Editing a helical minibinder against an Acetobacter XRE family regulator

A phenylalanine stands out on the helical face of this target, an XRE family transcriptional regulator from Acetobacter, where several side chains of the starting binder gathered around its ring. The binder was a 77-residue miniprotein that contacted the target through two helices.

Target sequence: MPVPAIKTAVKEALKRIGGIDAAASIVRVGRSQLSDYGNRNSPQIVPVDVAVVLDNCAQSPLILAAMAHAEGFGLVPLHFGEGHIPKDMAKFAGEASLTIQRGFEALEDQRIDVHEAQELIRCLGNVILVSQHMQGTLGKIVSANKPHIVSENPEAGAA

Starting binder: NRKLEEAEKLIEAFIELIEKAFKLSQLIIRIAEEQESGEDGDDEEEKELIQELKEMFRDLGELTEEFFQMSKEFFSQ

This is the structural model for those sequences.
């Protein structure tokens, strides 16, 4: 577990929020604890609920990304604004990746048995369903929205 | 204007992905039905169909990655 990378991400999140004092006003922990979470010489590690609040206030998933990279994963945004496109994109990415992996695994022996075929067809159906929802959602955004800057929600808050 | 045009490109990319997924499903059904019948007819044709299926899965993977790059650029503006 790359604890130093997580602590570096905490320091960057605090910087983007405006410093430790600003962050302390929106999380359940104090200045001393926040300083320790970003200090590589401290054994204190940021709690996950505080990490979510810090990332939200920094408007970037810095701490989450450090965790994902440590586990060999990347991130897919769930929210692109007030619509549900990011959630649908994350579901699509999961379904597509699984389907591709299962497809190549099933084809290693140049055969597809009935159970593998049924599973692949269900996976592809899920990809199609999510894609159709996203196409519809994007079509609504195109039809309803002229060039317009969509605000992110900066108040995801102190829990 | 430009953001609308980029959103339309994303929609077109989704249409292409959906079409590819449908074609994949149809080919899988055809191969599974032929294998279920137990007929070892034209082995060369079956090998060609399986190779086509592998190529379509690879294409789906490439389209998925391209779509995520387009999405990241679109929503970072």
């Amino acid at each position: 577990m790359p604890v130093p990378a997580i602590k570096t991400a905490v320091k960057e999140a605090l910087k983007r929020i405006g410093g430790i004092d600003a962050a302390a006003s929106i999380v359940r922990v104090g200045r001393s604890q926040l300083s320790d979470y970003g200090n590589r010489n401290s054994p204190q590690i940021v709690p996950v609920d505080v990490a979510v609040v810090l990332d939200n206030c920094a408007q970037s998933p810095l701490i989450l990304a450090a965790m994902a990279h440590a586990e060999g994963f990347g991130l897919v945004p769930l929210h692109f604004g007030e619509g549900h496109i990011p959630k649908d994109m994350a579901k699509f990415a999961g379904e597509a990746s699984l389907t591709i992996q299962r497809g190549f695994e099933a084809l290693e022996d140049q055969r597809i048995d009935v159970h593998e075929a049924q599973e692949l067809i269900r996976c592809l159906g899920n990809v199609i369903l999510v894609s159709q929802h996203m196409q519809g959602t994007l079509g609504k955004i195109v039809s309803a929205n002229k060039p317009h800057i969509v605000s992110e929600n900066p108040e995801a808050g102190a829990a | 204007n430009r953001k609308l045009e980029e959103a339309e490109k994303l929609i077109e990319a989704f249409i292409e992905l959906i079409e590819k997924a449908f074609k994949l499903s149809q080919l899988i059904i055809r191969i599974a039905e032929e294998q279920e019948s137990g007929e070892d007819g034209d082995d060369e044709e079956e090998k060609e169909l399986i190779q086509e299926l592998k190529e379509m899965f690879r294409d789906l993977g490439e389209l998925t990655e391209e779509f995520f790059q387009m999405s990241k650029e679109f929503f970072s503006q």

That phenylalanine is the target's F92, met by the binder's F14, L17, T64 and F68. All structures and outcomes here were computed by prediction, and no binding was measured. Each trial edited the current lead and was compared with it.

Trial 1 was E33Q, at a helix 1 glutamate with no lasting hold on the target. Predicted binding was unchanged. The glutamine made no contact either, so the charge there probably mattered little. The edit was not kept.

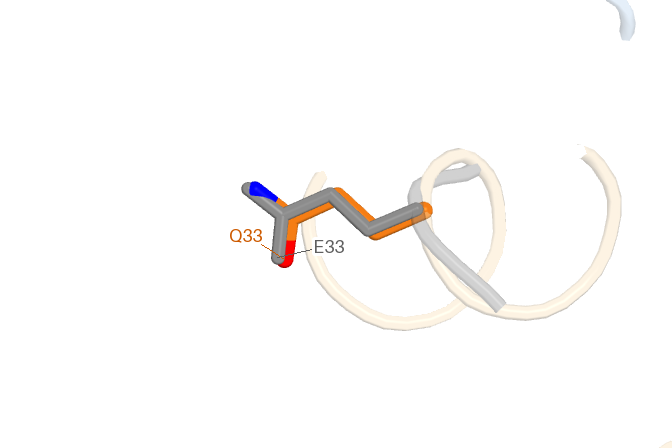
E33Q with no target residue close enough to draw; close-ups show old side chains in gray, new ones in orange and target residues in blue. Each close-up shows one of several predicted models, with close polar atoms joined by dashes; the description keeps to bonds found in a majority of the models.

Trial 2 made R58K in helix 2, where the arginine grazed the target's F104. The design ranked level with the starting binder, which remained the current lead. Lysine kept both the positive charge and the faint contact, as might be expected of a conservative swap.

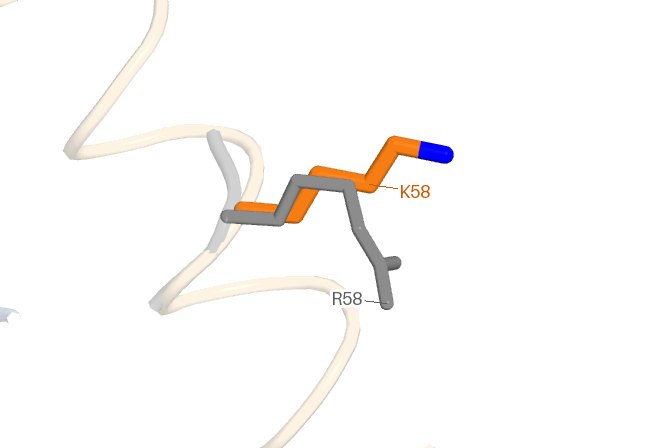
R58K, with the old binder overlaid on the new pose and no target residue near enough to draw.

Trial 3, E36K, reversed the charge of a helix 1 residue that just reached the target's V114. The modelled interface was no better or worse, and the edit was dropped. Lysine brushed the same valine, which offered neither charge a partner.

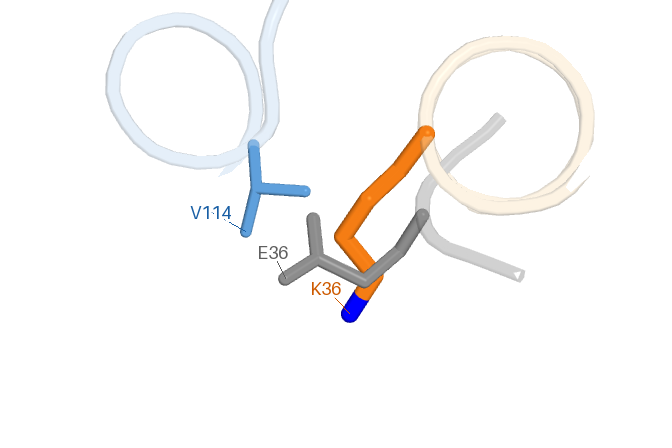
E36K beside the target's V114.

Trial 4 was I15E, replacing a helix 1 isoleucine that rested against the target's Q135. Predicted binding improved, and this became the current lead. The glutamate itself only skimmed Q135, but the binder's I11 gained a backbone hydrogen bond to that glutamine, F14 came against it, and I18 reached the target's I128. A polar neighbor may have suited the Q135 amide better and let the helix settle.

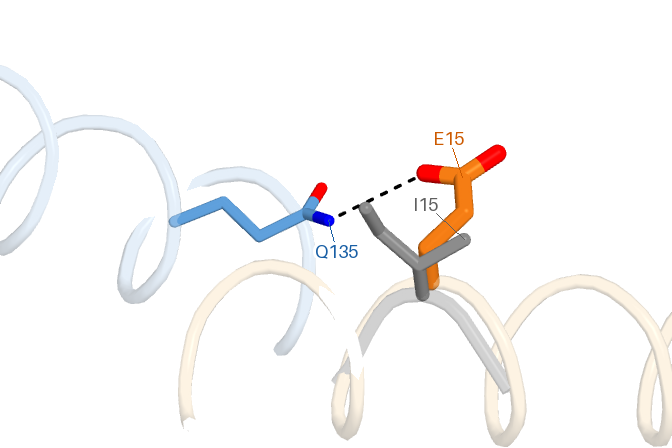
I15E next to the target's Q135.

Trial 5 introduced L60D in helix 2, where leucine lightly touched the target's I100 and L124. The variant was inferior by the score and was discarded. Aspartate held no contact with the target. Even a loosely fitting leucine probably suited those greasy neighbors better than a short, charged side chain that prefers water.

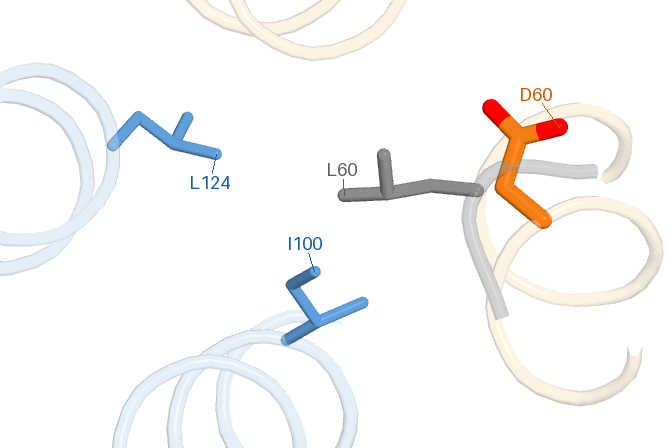
L60D with the target's I100 and L124.

Trial 6 combined I50L+L60A in helix 2. I50 had leaned on the target's L107 and Q110, while L60 had its light contacts with I100 and L124. The modelled interface deteriorated, so neither edit was retained. L50 traded L107 for I112, and A60 only grazed I100. Lost hydrophobic bulk at position 60 would fit the previous trial too, but the two edits could not be separated.

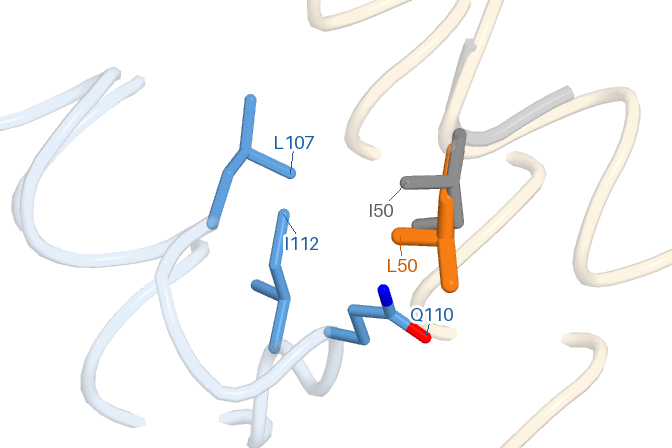
I50L among the target's L107, Q110 and I112.

Trial 7 was I11S+F14W in helix 1. I11 had contacted the target's L138 and hydrogen bonded through its backbone to Q135, and F14 sat among F92, S131, M134, Q135 and L138. The pair was predicted to destabilize the complex and was rejected. Serine lost the hydrogen bond and kept only faint contacts. Tryptophan bonded to the target's S131 backbone but gave up F92 and L138. The thinner nonpolar contact may have outweighed the new bond, though either edit could have been responsible.

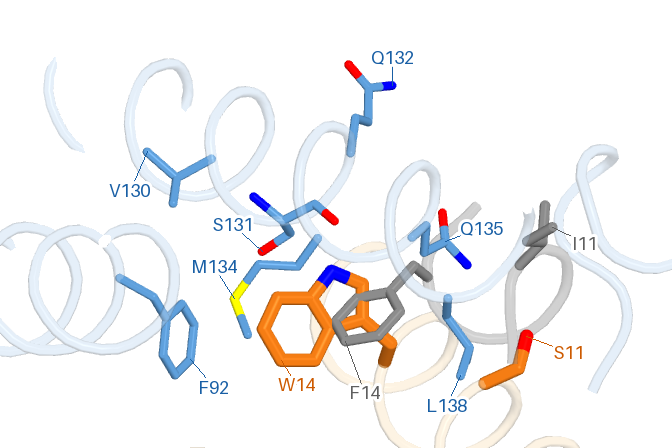
I11S+F14W, with target residues including F92, S131, M134, Q135 and L138.

Trial 8 made F67I+K72A in helix 2. F67 had no persistent contact with the target, and K72 lay against the target's M89. Predicted binding improved by a large margin, and both edits were carried into the current lead. I67 now pressed against the target's F92, while A72 made no contact. Elsewhere, the binder's K54 gained a hydrogen bond to the target's Q110, and the binder's E65 gained one to H69. Isoleucine may have fitted the ring better, or removing a charge beside methionine may have helped the helix seat. Neither edit was tried alone.

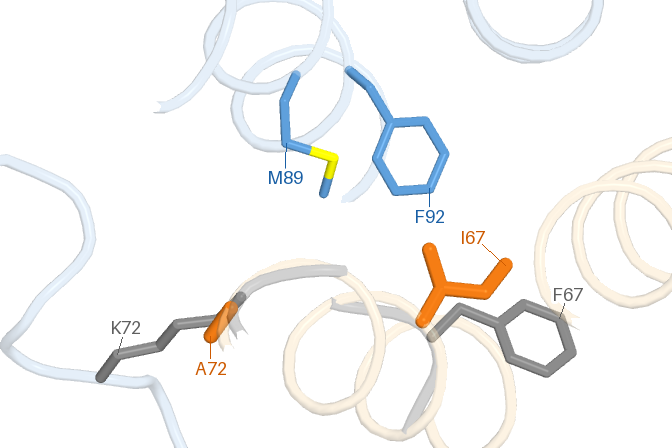
F67I+K72A near the target's M89 and F92, with the old binder overlaid on the new pose.

Trial 9 paired R2I+F22R in helix 1. R2 was clear of the target, and F22 only brushed the target's I128. The ranking held steady, and the pair was left behind. I2 found no partner, and R22 skimmed I128 and Q132, suggesting that both positions were peripheral.

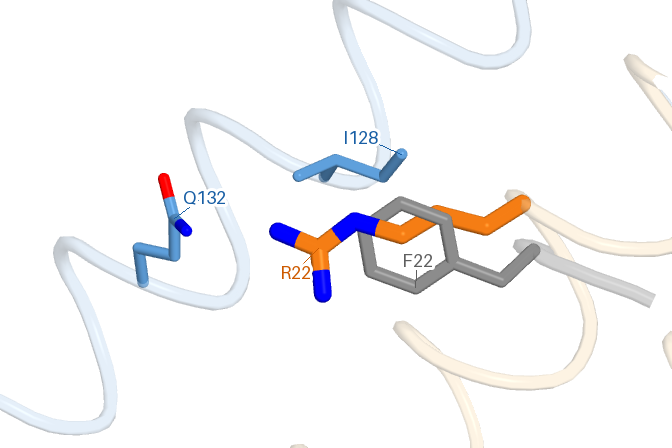
F22R beside the target's I128 and Q132.

Trial 10 was A7F+F14M, also in helix 1. A7 had grazed the target's L138 and V142, and F14 occupied its niche by F92. This design ranked worse and was not kept. F7 reached the target's L138, I141 and V142, but M14 lost L138, and the binder's F74 lost L138 and I141. The new ring may simply have displaced F74, or methionine may have filled the niche less well than a rigid phenylalanine.

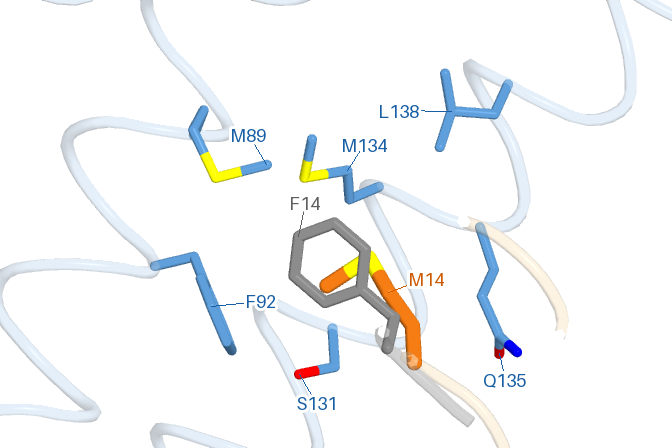
F14M, with target residues including F92, S131, M134, Q135 and L138.

Trial 11, S25T, changed a helix 1 serine in slight contact with the target's I121 and L124. Predicted binding stayed where it was, as did the current lead. Threonine's extra methyl group apparently firmed up the contact with I121, but the binder's E65 lost a hydrogen bond to the target's L75 backbone, perhaps offsetting any gain.

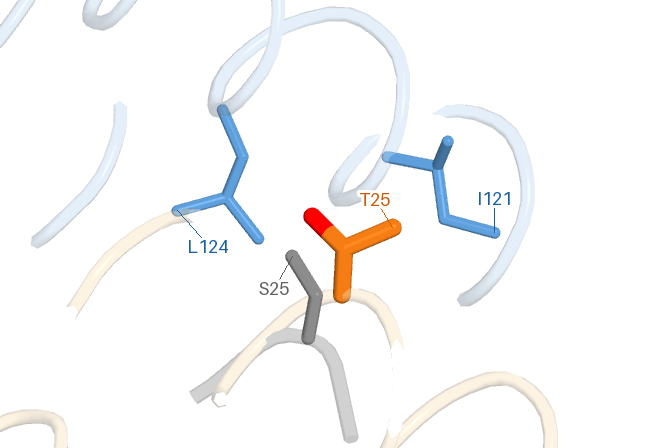
S25T with the target's I121 and L124.

Trial 12 made K54R in helix 2, where lysine lay along the target's L107 and hydrogen bonded to Q110. By the score the two designs were equivalent, and lysine stayed. Arginine reproduced both interactions, presumably because it also has a nonpolar stem ending in a hydrogen bond donor.

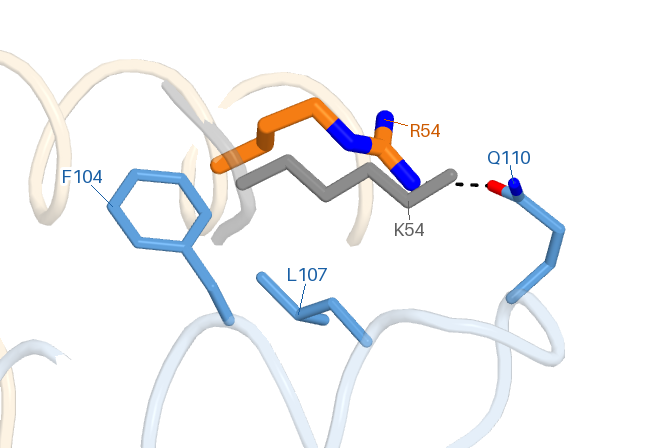
K54R among the target's F104, L107 and Q110.

Trial 13 applied E36K to the current lead, whose glutamate still just reached the target's V114. Again the prediction showed no real difference, and the edit was dropped. This time lysine lost even that faint contact, consistent with a position at the rim.

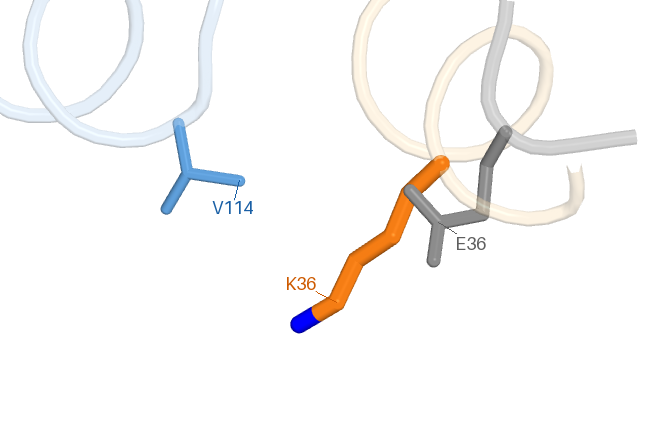
E36K and the target's V114.

Trial 14 combined I11W+E15H in helix 1. I11 still contacted the target's L138 and bonded to Q135, and E15 by now had its own hydrogen bond to Q135. The modelled interface neither improved nor deteriorated, so the pair was not adopted. Tryptophan preserved isoleucine's contacts and added a bond to the Q135 backbone, while histidine only grazed Q135. A gain and a loss may have cancelled.

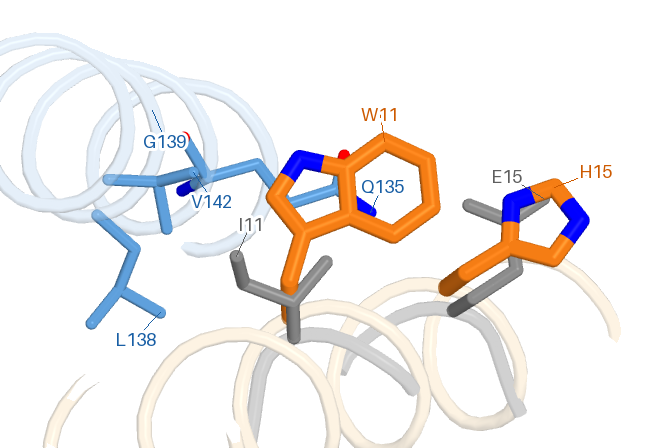
I11W+E15H near the target's Q135, L138, G139 and V142.

Trial 15 was A21I, enlarging a helix 1 alanine that sat against the target's I128. Predicted binding was unchanged, and alanine remained. Isoleucine extended to the target's L124 and V127, but the binder's I18 lost Q132 and its I29 lost I121. The added bulk seemed to redistribute contact along the helix without net benefit.

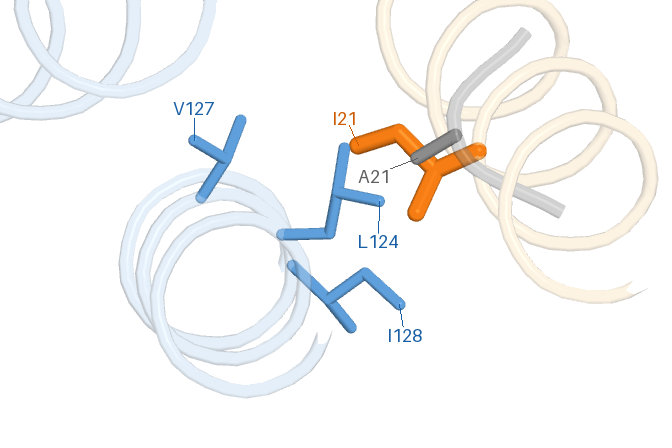
A21I against the target's L124, V127 and I128.

Trial 16 made F68K+E73R in helix 2. F68 had nestled among the target's P77, F80, M89, F92 and A93, and E73 formed a salt bridge with the target's R16. The variant ranked alongside the current lead and did not replace it. K68 retained only M89 and A93, the salt bridge disappeared, and the binder's E65 lost its bond to the target's H69. The contacts did not explain why these losses were tolerated.

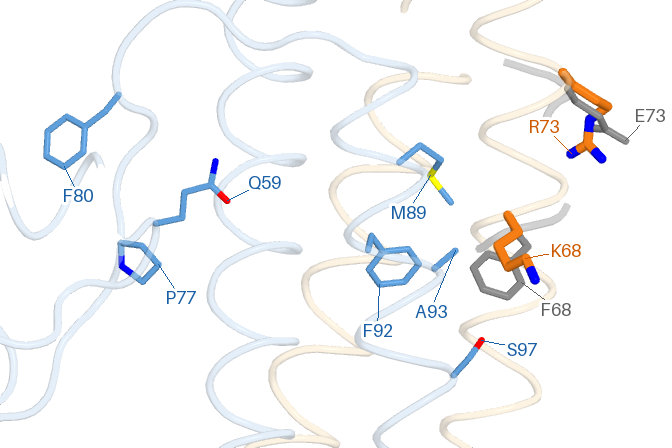
F68K+E73R, with target residues including P77, F80, M89, F92 and A93.

The best design overall came from trial 8 and carried I15E+F67I+K72A. It ranked far better than the starting binder, with a confidently predicted interface.

Final binder: NRKLEEAEKLIEAFEELIEKAFKLSQLIIRIAEEQESGEDGDDEEEKELIQELKEMFRDLGELTEEIFQMSAEFFSQ

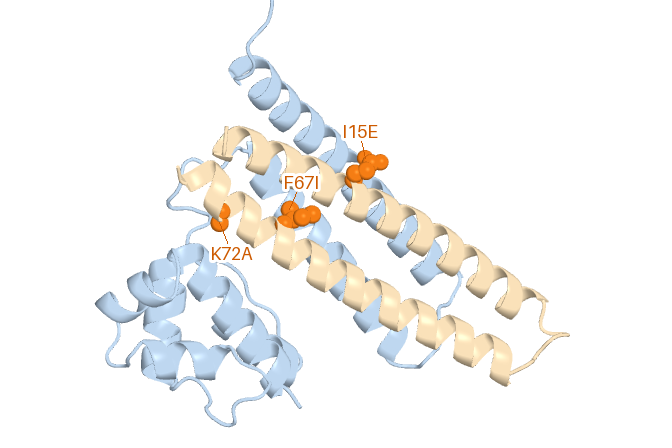
The final complex, with the target in pale blue, the binder in pale orange and side chains that differ from the start as orange spheres.

For this target, the predictions favored a long hydrophobic interface with polar partners along its edge. The target's F92 was surrounded by the binder's F14, L17, T64, I67 and F68, and the largest gain came with isoleucine at 67 and alanine at 72 together. Further along, the binder's I18, A21, L24 and I28 covered the target's strip from I128 to A117, while I50, L53 and F57 gathered around L107. At the edge, the favored design had glutamate at 15 facing the target's Q135 and a long donor at 54 facing Q110, where lysine and arginine ranked alike.

The predictions argued for keeping phenylalanine at binder position 14 and leucine at 60, although only L60D was tested without a second edit. They disfavored that charge beside the target's I100 and L124, as well as the pairs that shrank position 11 or enlarged position 7 while replacing F14. Extra bulk at 21 or 25 and charge changes at 33 or 36 brought no predicted gain, and even the extensive contacts of F68 were not shown to be essential.